A nanobody against a Bacillales DNA-binding protein

The binder covers a patch of a Bacillales DNA-binding protein where a short, tryptophan-rich helix runs into a loop, flanked by strands and charged side chains. The target sequence may represent one domain of the protein. All structures and outcomes here come from computational prediction, and real binding may differ.

Target: MEYEVVYMKADYEPWWMFEDWEKMVQVRKHFETAEEAKGYLGELKNEFSAKYNYAEERNDCFFAYWSDCERMFCEGCDEDLQIFHGIISLVNGKPASITLINNSNI

Starting nanobody: QVKLEESGGGLVQAGGSLRLSCAASGRTFSLDIMGWFRQTPGKERELVAAIDLSDGDTHYADSVKGRFTISRDNAKSTVYLQMNSLKPEDTAVYYCAAKEGYDTFTYWGPGTQVTVSS

The two are predicted to dock like this:
């Protein structure tokens, strides 16, 4: 089993999973065990919850954090774009919950 | 399984408008996001617009903001792309695509050609 936790920074929440999402990745960490991955995910969520005003999550594997004042300028559309700090947890390269993995069966 | 079928493509003069439709059939209840992508020969496929089917939230590529509008009709399992102020650089094959919550975009239509002449 391969466990990953990804931090991405984009003008969209991580659950959109647009084809370019990997280009938005800032940090990608690999773990051998779910316990290690869960620990790192928890640390990131704690840090981002303290740093950003808003949060939303989906499917227990996509986490978005943002503040209204953090935006990037879009020259082509003459608007400021909302910046999202996104976290994705992955199992074998696919988005999946790592907090629901139960080790009691082995 | 989900099947996607596009319609509404064609030839239009620069400055004109077209409206694309994408009808979804099959197990459409599982879809959470639908969108439009486009590709010109020799280039990577790029996002045009996407809509969240649950709350209607939208996202647009920078190049089409203010000119294109994505909308949905959940009762018909259909999304639309209204394309206004068309430019020759909008010429491409337009693909409808859809995804389920955990996945990337895995369902794709066959594509419809849009050609914008000067």
């Amino acid at each position: 089993m391969e466990y990953e936790v990804v931090y991405m920074k984009a003008d969209y929440e991580p659950w959109w999973m647009f084809e370019d999402w990997e280009k938005m990745v800032q940090v990608r960490k690999h773990f051998e065990t779910a316990e290690e991955a869960k620990g790192y995910l928890g640390e990131l969520k704690n840090e981002f919850s303290a740093k950003y005003n808003y949060a939303e999550e989906r499917n227990d594997c996509f986490f978005a954090y943002w503040s209204d004042c953090e935006r990037m300028f879009c020259e082509g559309c003459d608007e400021d774009l909302q910046i999202f700090h996104g976290i994705i947890s992955l199992v074998n390269g696919k988005p999946a919950s790592i907090t629901l993995i139960n080790n009691s069966n082995i | 399984q989900v099947k996607l079928e596009e319609s509404g493509g064609g030839l239009v003069q620069a400055g004109g408008s077209l409206r694309l439709s994408c009808a979804a059939s099959g197990r459409t209840f599982s879809l959470d996001i639908m969108g439009w992508f486009r590709q010109t020969p020799g280039k990577e496929r790029e996002l045009v617009a996407a809509i969240d089917l649950s709350d209607g939230d939208t996202h647009y590529a920078d190049s089409v903001k203010g000119r294109f509008t994505i909308s949905r009709d959940n009762a018909k399992s259909t999304v639309y792309l209204q394309m206004n102020s068309l430019k020759p650089e909008d010429t491409a094959v337009y693909y409808c695509a859809a995804k389920e919550g955990y996945d990337t975009f895995t369902y794709w239509g066959p594509g419809t050609q849009v050609t914008v002449s000067s």

Numbering is sequential along each chain, with no antibody scheme applied. In the starting design, binder Ile33, Ala50, Asp52, Asp57 and Lys99 surround target Trp16, while binder Leu47, Ala50, His59 and Phe105 meet target Phe18. Binder Asp52 and Asp55 form salt bridges with target Arg58, as does framework Arg45 with target Glu19. This design is the first running best, and each mutant is made from the running best of the moment.

The K99Y mutant is assessed against the running best, and its predicted binding is far worse. Lys99, in CDR3, hydrogen-bonds to the backbone of target Trp15 and lies against Trp16 and Met17. With tyrosine, no reliable pose emerges. A rigid ring probably cannot replace a flexible chain with a charged tip in this space.

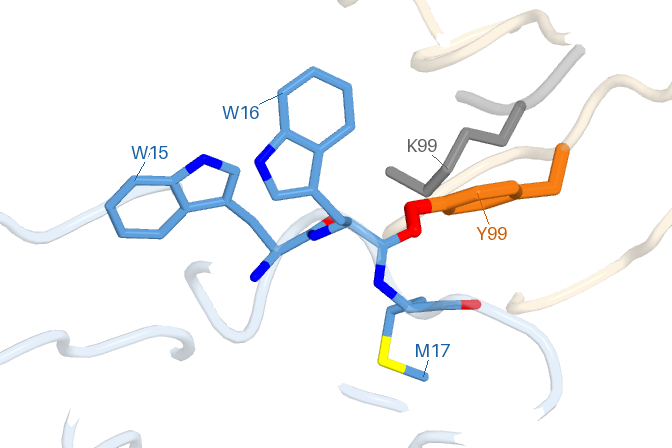
K99Y beside target Trp15, Trp16 and Met17, with the old side chain gray, the new one orange and target residues blue. Dashes in these pictures mark polar contacts in a single prediction; only those that persist from model to model count as bonds in the text.

For the G101K/D103E mutant, predicted affinity improves. In CDR3, Gly101 only grazes target Asn59 and Phe62, whereas lysine rests against Asn59. Asp103 is marginally in contact with target Met17, whereas the longer glutamate forms a salt bridge with target Lys94. Either edit could account for the gain, and both are carried forward.

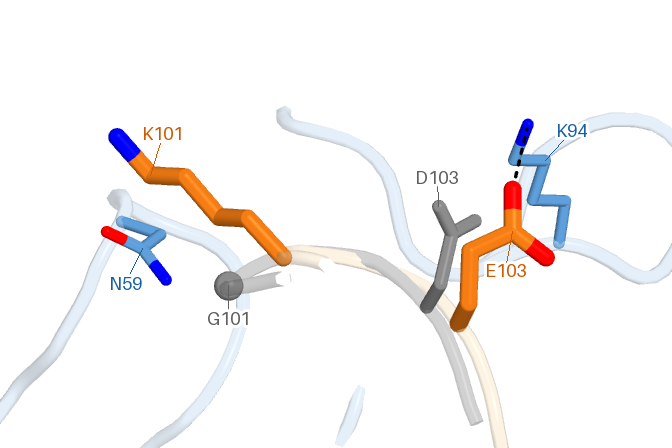
G101K/D103E with target Asn59 and Lys94.

Relative to the running best, F105Y makes the modelled interaction neither stronger nor weaker. The CDR3 ring keeps its contacts with target Met17 and Phe18, tyrosine adds a hydrogen bond to the Trp16 backbone, and binder Glu103 settles against target Lys94. The new bond may only repay the cost of taking a hydroxyl out of water. Phe105 stays.

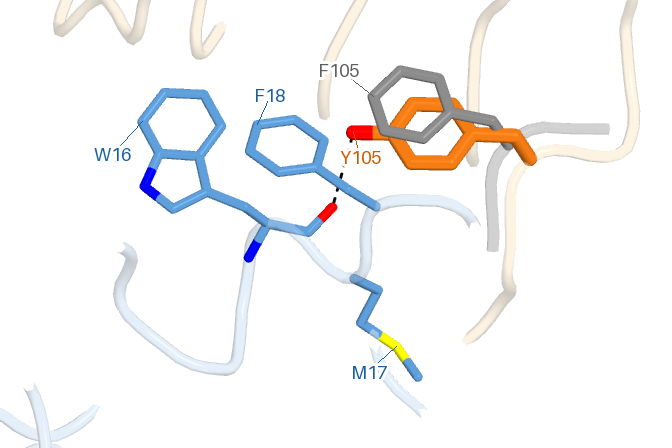
F105Y with target Trp16, Met17 and Phe18.

The D57N/F105L mutant shows a large drop in predicted affinity. Asparagine removes a CDR2 negative charge near target Glu13, and leucine replaces the ring that meets target Met17 and Phe18. The complex has no dependable pose, and this pair alone cannot show which edit is responsible.

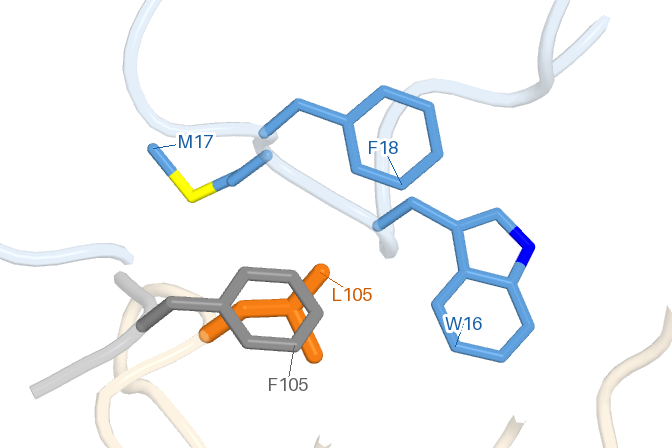
The F105L edit with target Trp16, Met17 and Phe18.

The A50W/K101S mutant is judged far worse than the running best in predicted binding. Ala50, in CDR2, sits against target Trp16 and Phe18, and Lys101 against target Asn59. The mutant cannot be placed with confidence. Tryptophan plausibly overfills the space beside the two target rings, although the serine may also contribute.

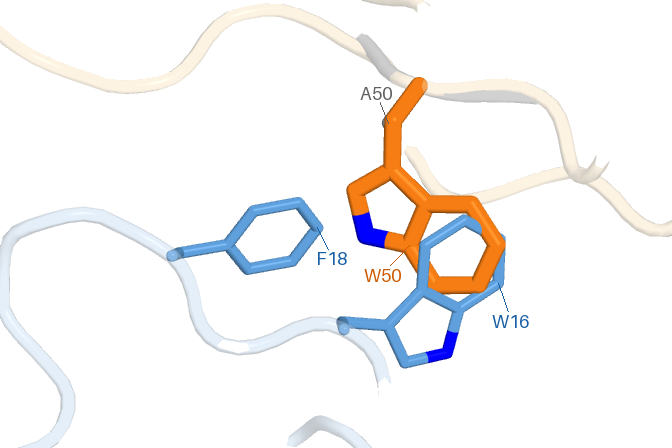
A50W laid onto the earlier design's pose, with target Trp16 and Phe18.

For the I51A mutant, predicted affinity declines steeply, and the pose becomes uncertain. Ile51, in CDR2, hardly reaches target Trp16, so direct contacts do not explain the loss. This position usually faces the nanobody core, and shortening it may unsettle its interface neighbors, Ala50 and Asp52.

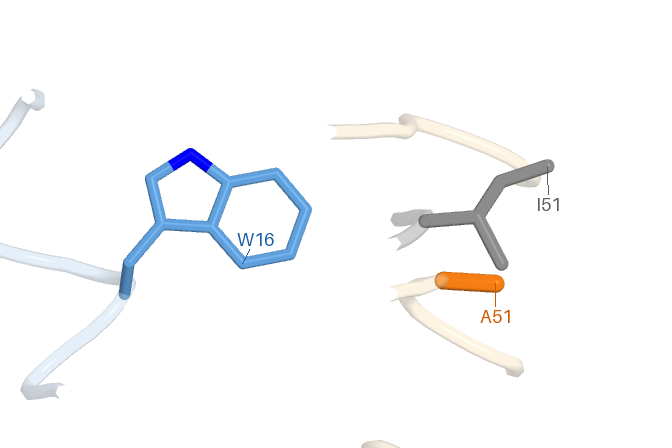
I51A with target Trp16.

Relative to the running best, F105L alone makes the modelled interaction much weaker, with no trustworthy pose. This edit is therefore sufficient for a loss like that of D57N/F105L, leaving the effect of D57N unknown. Leucine is hydrophobic but lacks the flat face that phenylalanine and tyrosine offer target Met17 and Phe18.

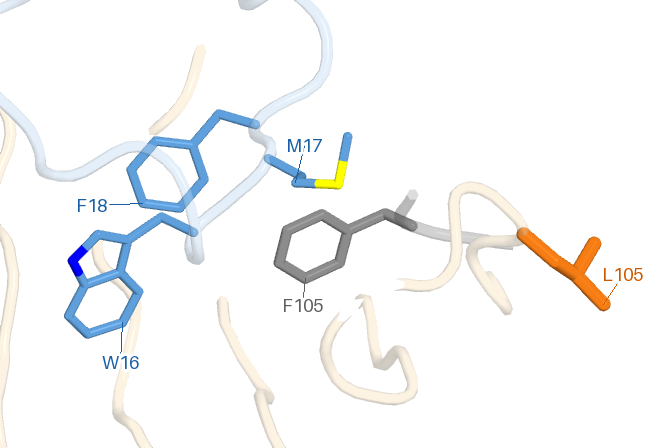
F105L laid onto the earlier design's pose, with target Trp16, Met17 and Phe18.

The F105H mutant falls sharply in predicted affinity and has no well-defined placement. Histidine keeps a ring, but a smaller and more polar one. The pocket at target Met17 and Phe18 appears to need a six-membered aromatic ring.

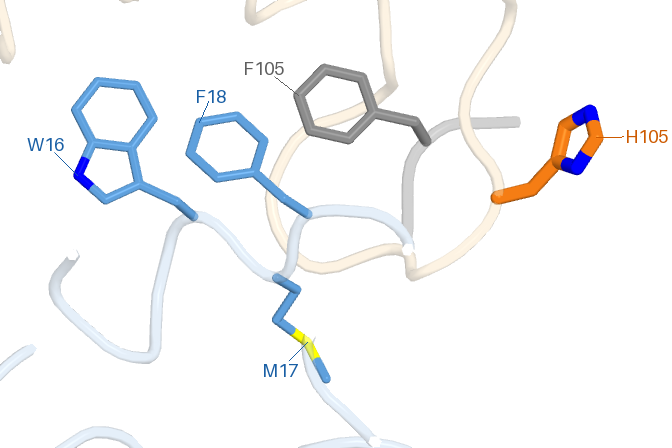
F105H with target Trp16, Met17 and Phe18.

The D57L mutant is compared with the running best, and its predicted binding is worse. Leucine removes the like-charge pairing of Asp57 with target Glu13 but only brushes Trp16 and Arg58. It may be too exposed to gain much from packing, and the aspartate may benefit from the nearby positive charge of Arg58.

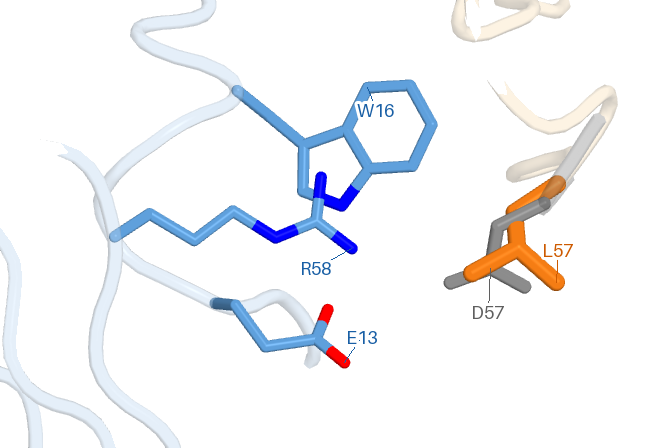
D57L with target Glu13, Trp16 and Arg58.

For the D52E/F105H mutant, predicted affinity declines greatly, and no credible pose is found. Asp52, in CDR2, contacts target Trp16 and pairs with Arg58, while Phe105 meets Met17 and Phe18. Since F105H alone causes a large loss, the result shows only that the longer acid at position 52 does not rescue it.

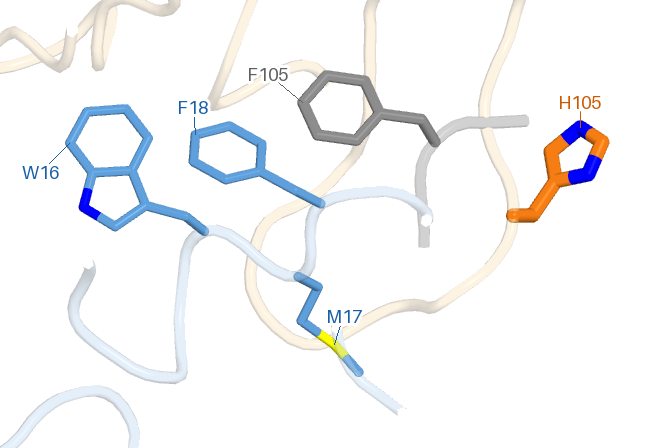
The F105H edit laid onto the earlier design's pose, with target Trp16, Met17 and Phe18.

Relative to the running best, K101D makes the computed interaction far weaker. Lysine touches target Asn59, but aspartate holds no consistent target contact, and binder Lys99 and Phe105 both lose target Met17. An added negative charge facing this acidic target may shift CDR3, spreading the effect beyond the edited residue.

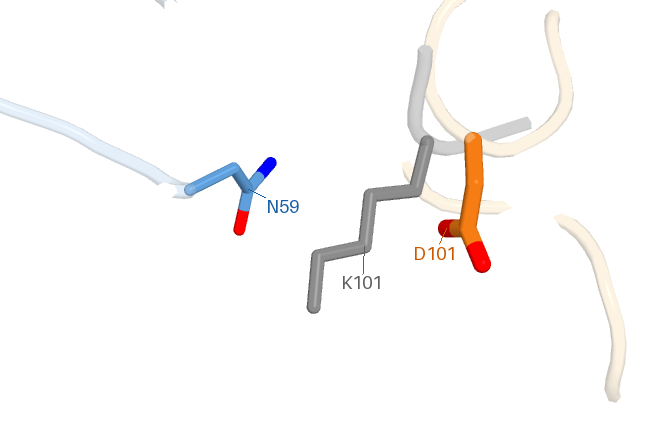
K101D with target Asn59.

The T104F mutant registers a large fall in predicted affinity. Thr104, in CDR3, only skims target Met17 and Trp21 in the running best. Phenylalanine might be expected to fill that gap, yet it leaves the pose unresolved. The ring may crowd the target or alter the shape of the loop.

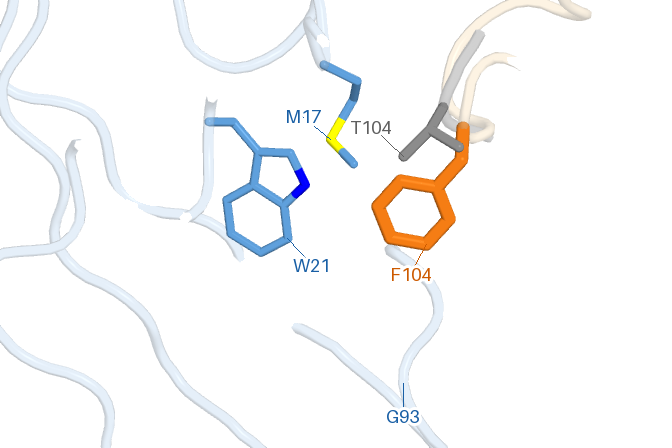
T104F with target Met17, Trp21 and Gly93.

The K99L mutant is rated far below the running best for predicted binding and lacks a reliable pose. Lys99 lies along target Met17, a contact that leucine could in principle supply. With both tyrosine and leucine disfavored, the site seems to depend on lysine's slender reach or its amino group.

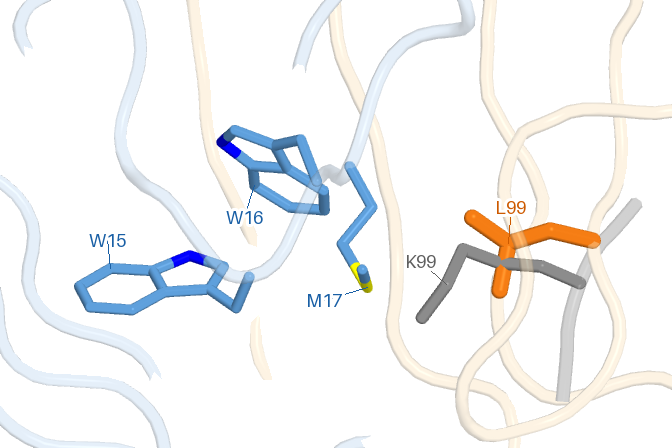
K99L with target Trp15, Trp16 and Met17.

For the Y102R mutant, predicted affinity improves. Tyr102, in CDR3, contacts target Asn59 and Cys61. Arginine keeps both and extends to Pro95, while binder Lys101 loosens its contact with Asn59. The long, positive side chain may suit the acidic target, although no salt bridge appears. Y102R joins the running best.

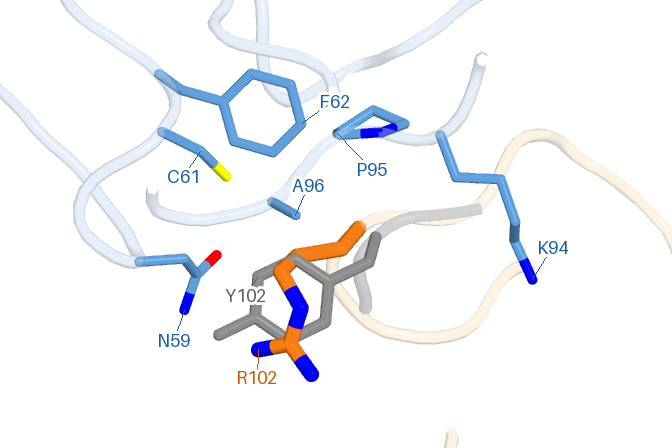
Y102R with target Asn59, Cys61, Phe62, Lys94, Pro95 and Ala96.

Relative to the running best, R102F makes the modelled interaction weaker. Phenylalanine meets the same target residues, Asn59, Cys61 and Pro95, so reaching Pro95 does not by itself explain arginine's advantage. Charge or flexibility is a likelier reason for its lead over both aromatic residues. Arg102 stays.

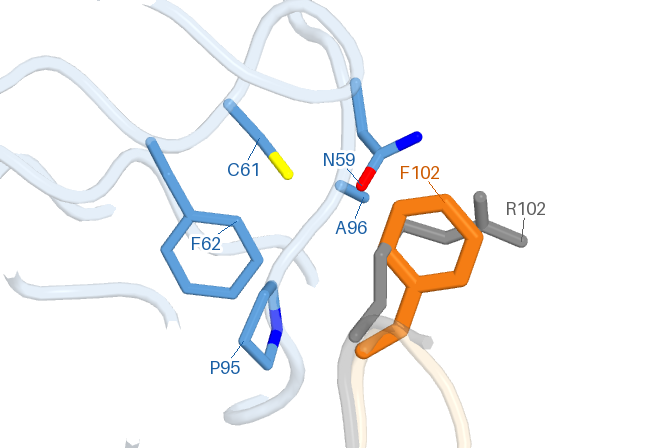
R102F with target Asn59, Cys61, Phe62, Pro95 and Ala96.

The K101P mutant shows a rise in predicted affinity. Lysine and proline both make only glancing contact with target Asn59, but other contacts change: binder Arg102 gains target Phe62, binder Asp57 gains target Trp16, and binder Phe105 loses target Met17. Proline may hold CDR3 in a favorable shape, and a positive charge is evidently not required here. The edit is kept.

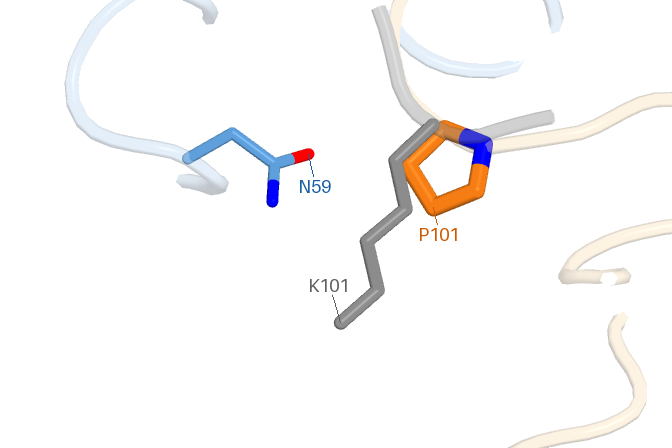
K101P with target Asn59.

The best design overall carries G101P/Y102R/D103E. Its interface is confidently modelled, and its predicted binding is far better than that of the starting nanobody.

Final nanobody: QVKLEESGGGLVQAGGSLRLSCAASGRTFSLDIMGWFRQTPGKERELVAAIDLSDGDTHYADSVKGRFTISRDNAKSTVYLQMNSLKPEDTAVYYCAAKEPRETFTYWGPGTQVTVSS

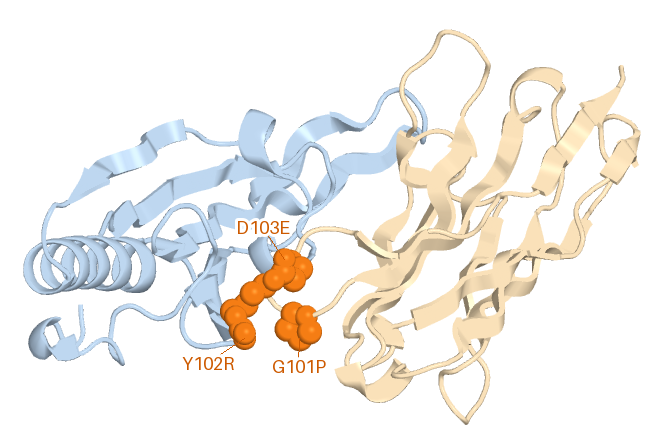
The final complex, with the target pale blue, the binder pale orange and side chains that differ from the start as orange spheres.

The predictions favor a binder that preserves its fit around target Trp15 to Phe18. That means lysine at binder position 99, phenylalanine or tyrosine at 105, and isoleucine at 51, probably as support for CDR2. Small Ala50 also seems appropriate, though it is never varied alone. The final model keeps binder Asp52 and Asp55 paired with target Arg58, and binder Arg45 with target Glu19, but these pairs are not tested in isolation.

The predicted gains lie in CDR3: proline at 101, arginine at 102 against target Asn59, Cys61, Phe62 and Pro95, and glutamate at 103 facing target Lys94, although the glutamate's own share is unknown. The predictions argue against tyrosine or leucine at 99, aspartate at 101, phenylalanine at 102 or 104, leucine or histidine at 105, alanine at 51, and leucine in place of Asp57, despite the like charge beside it.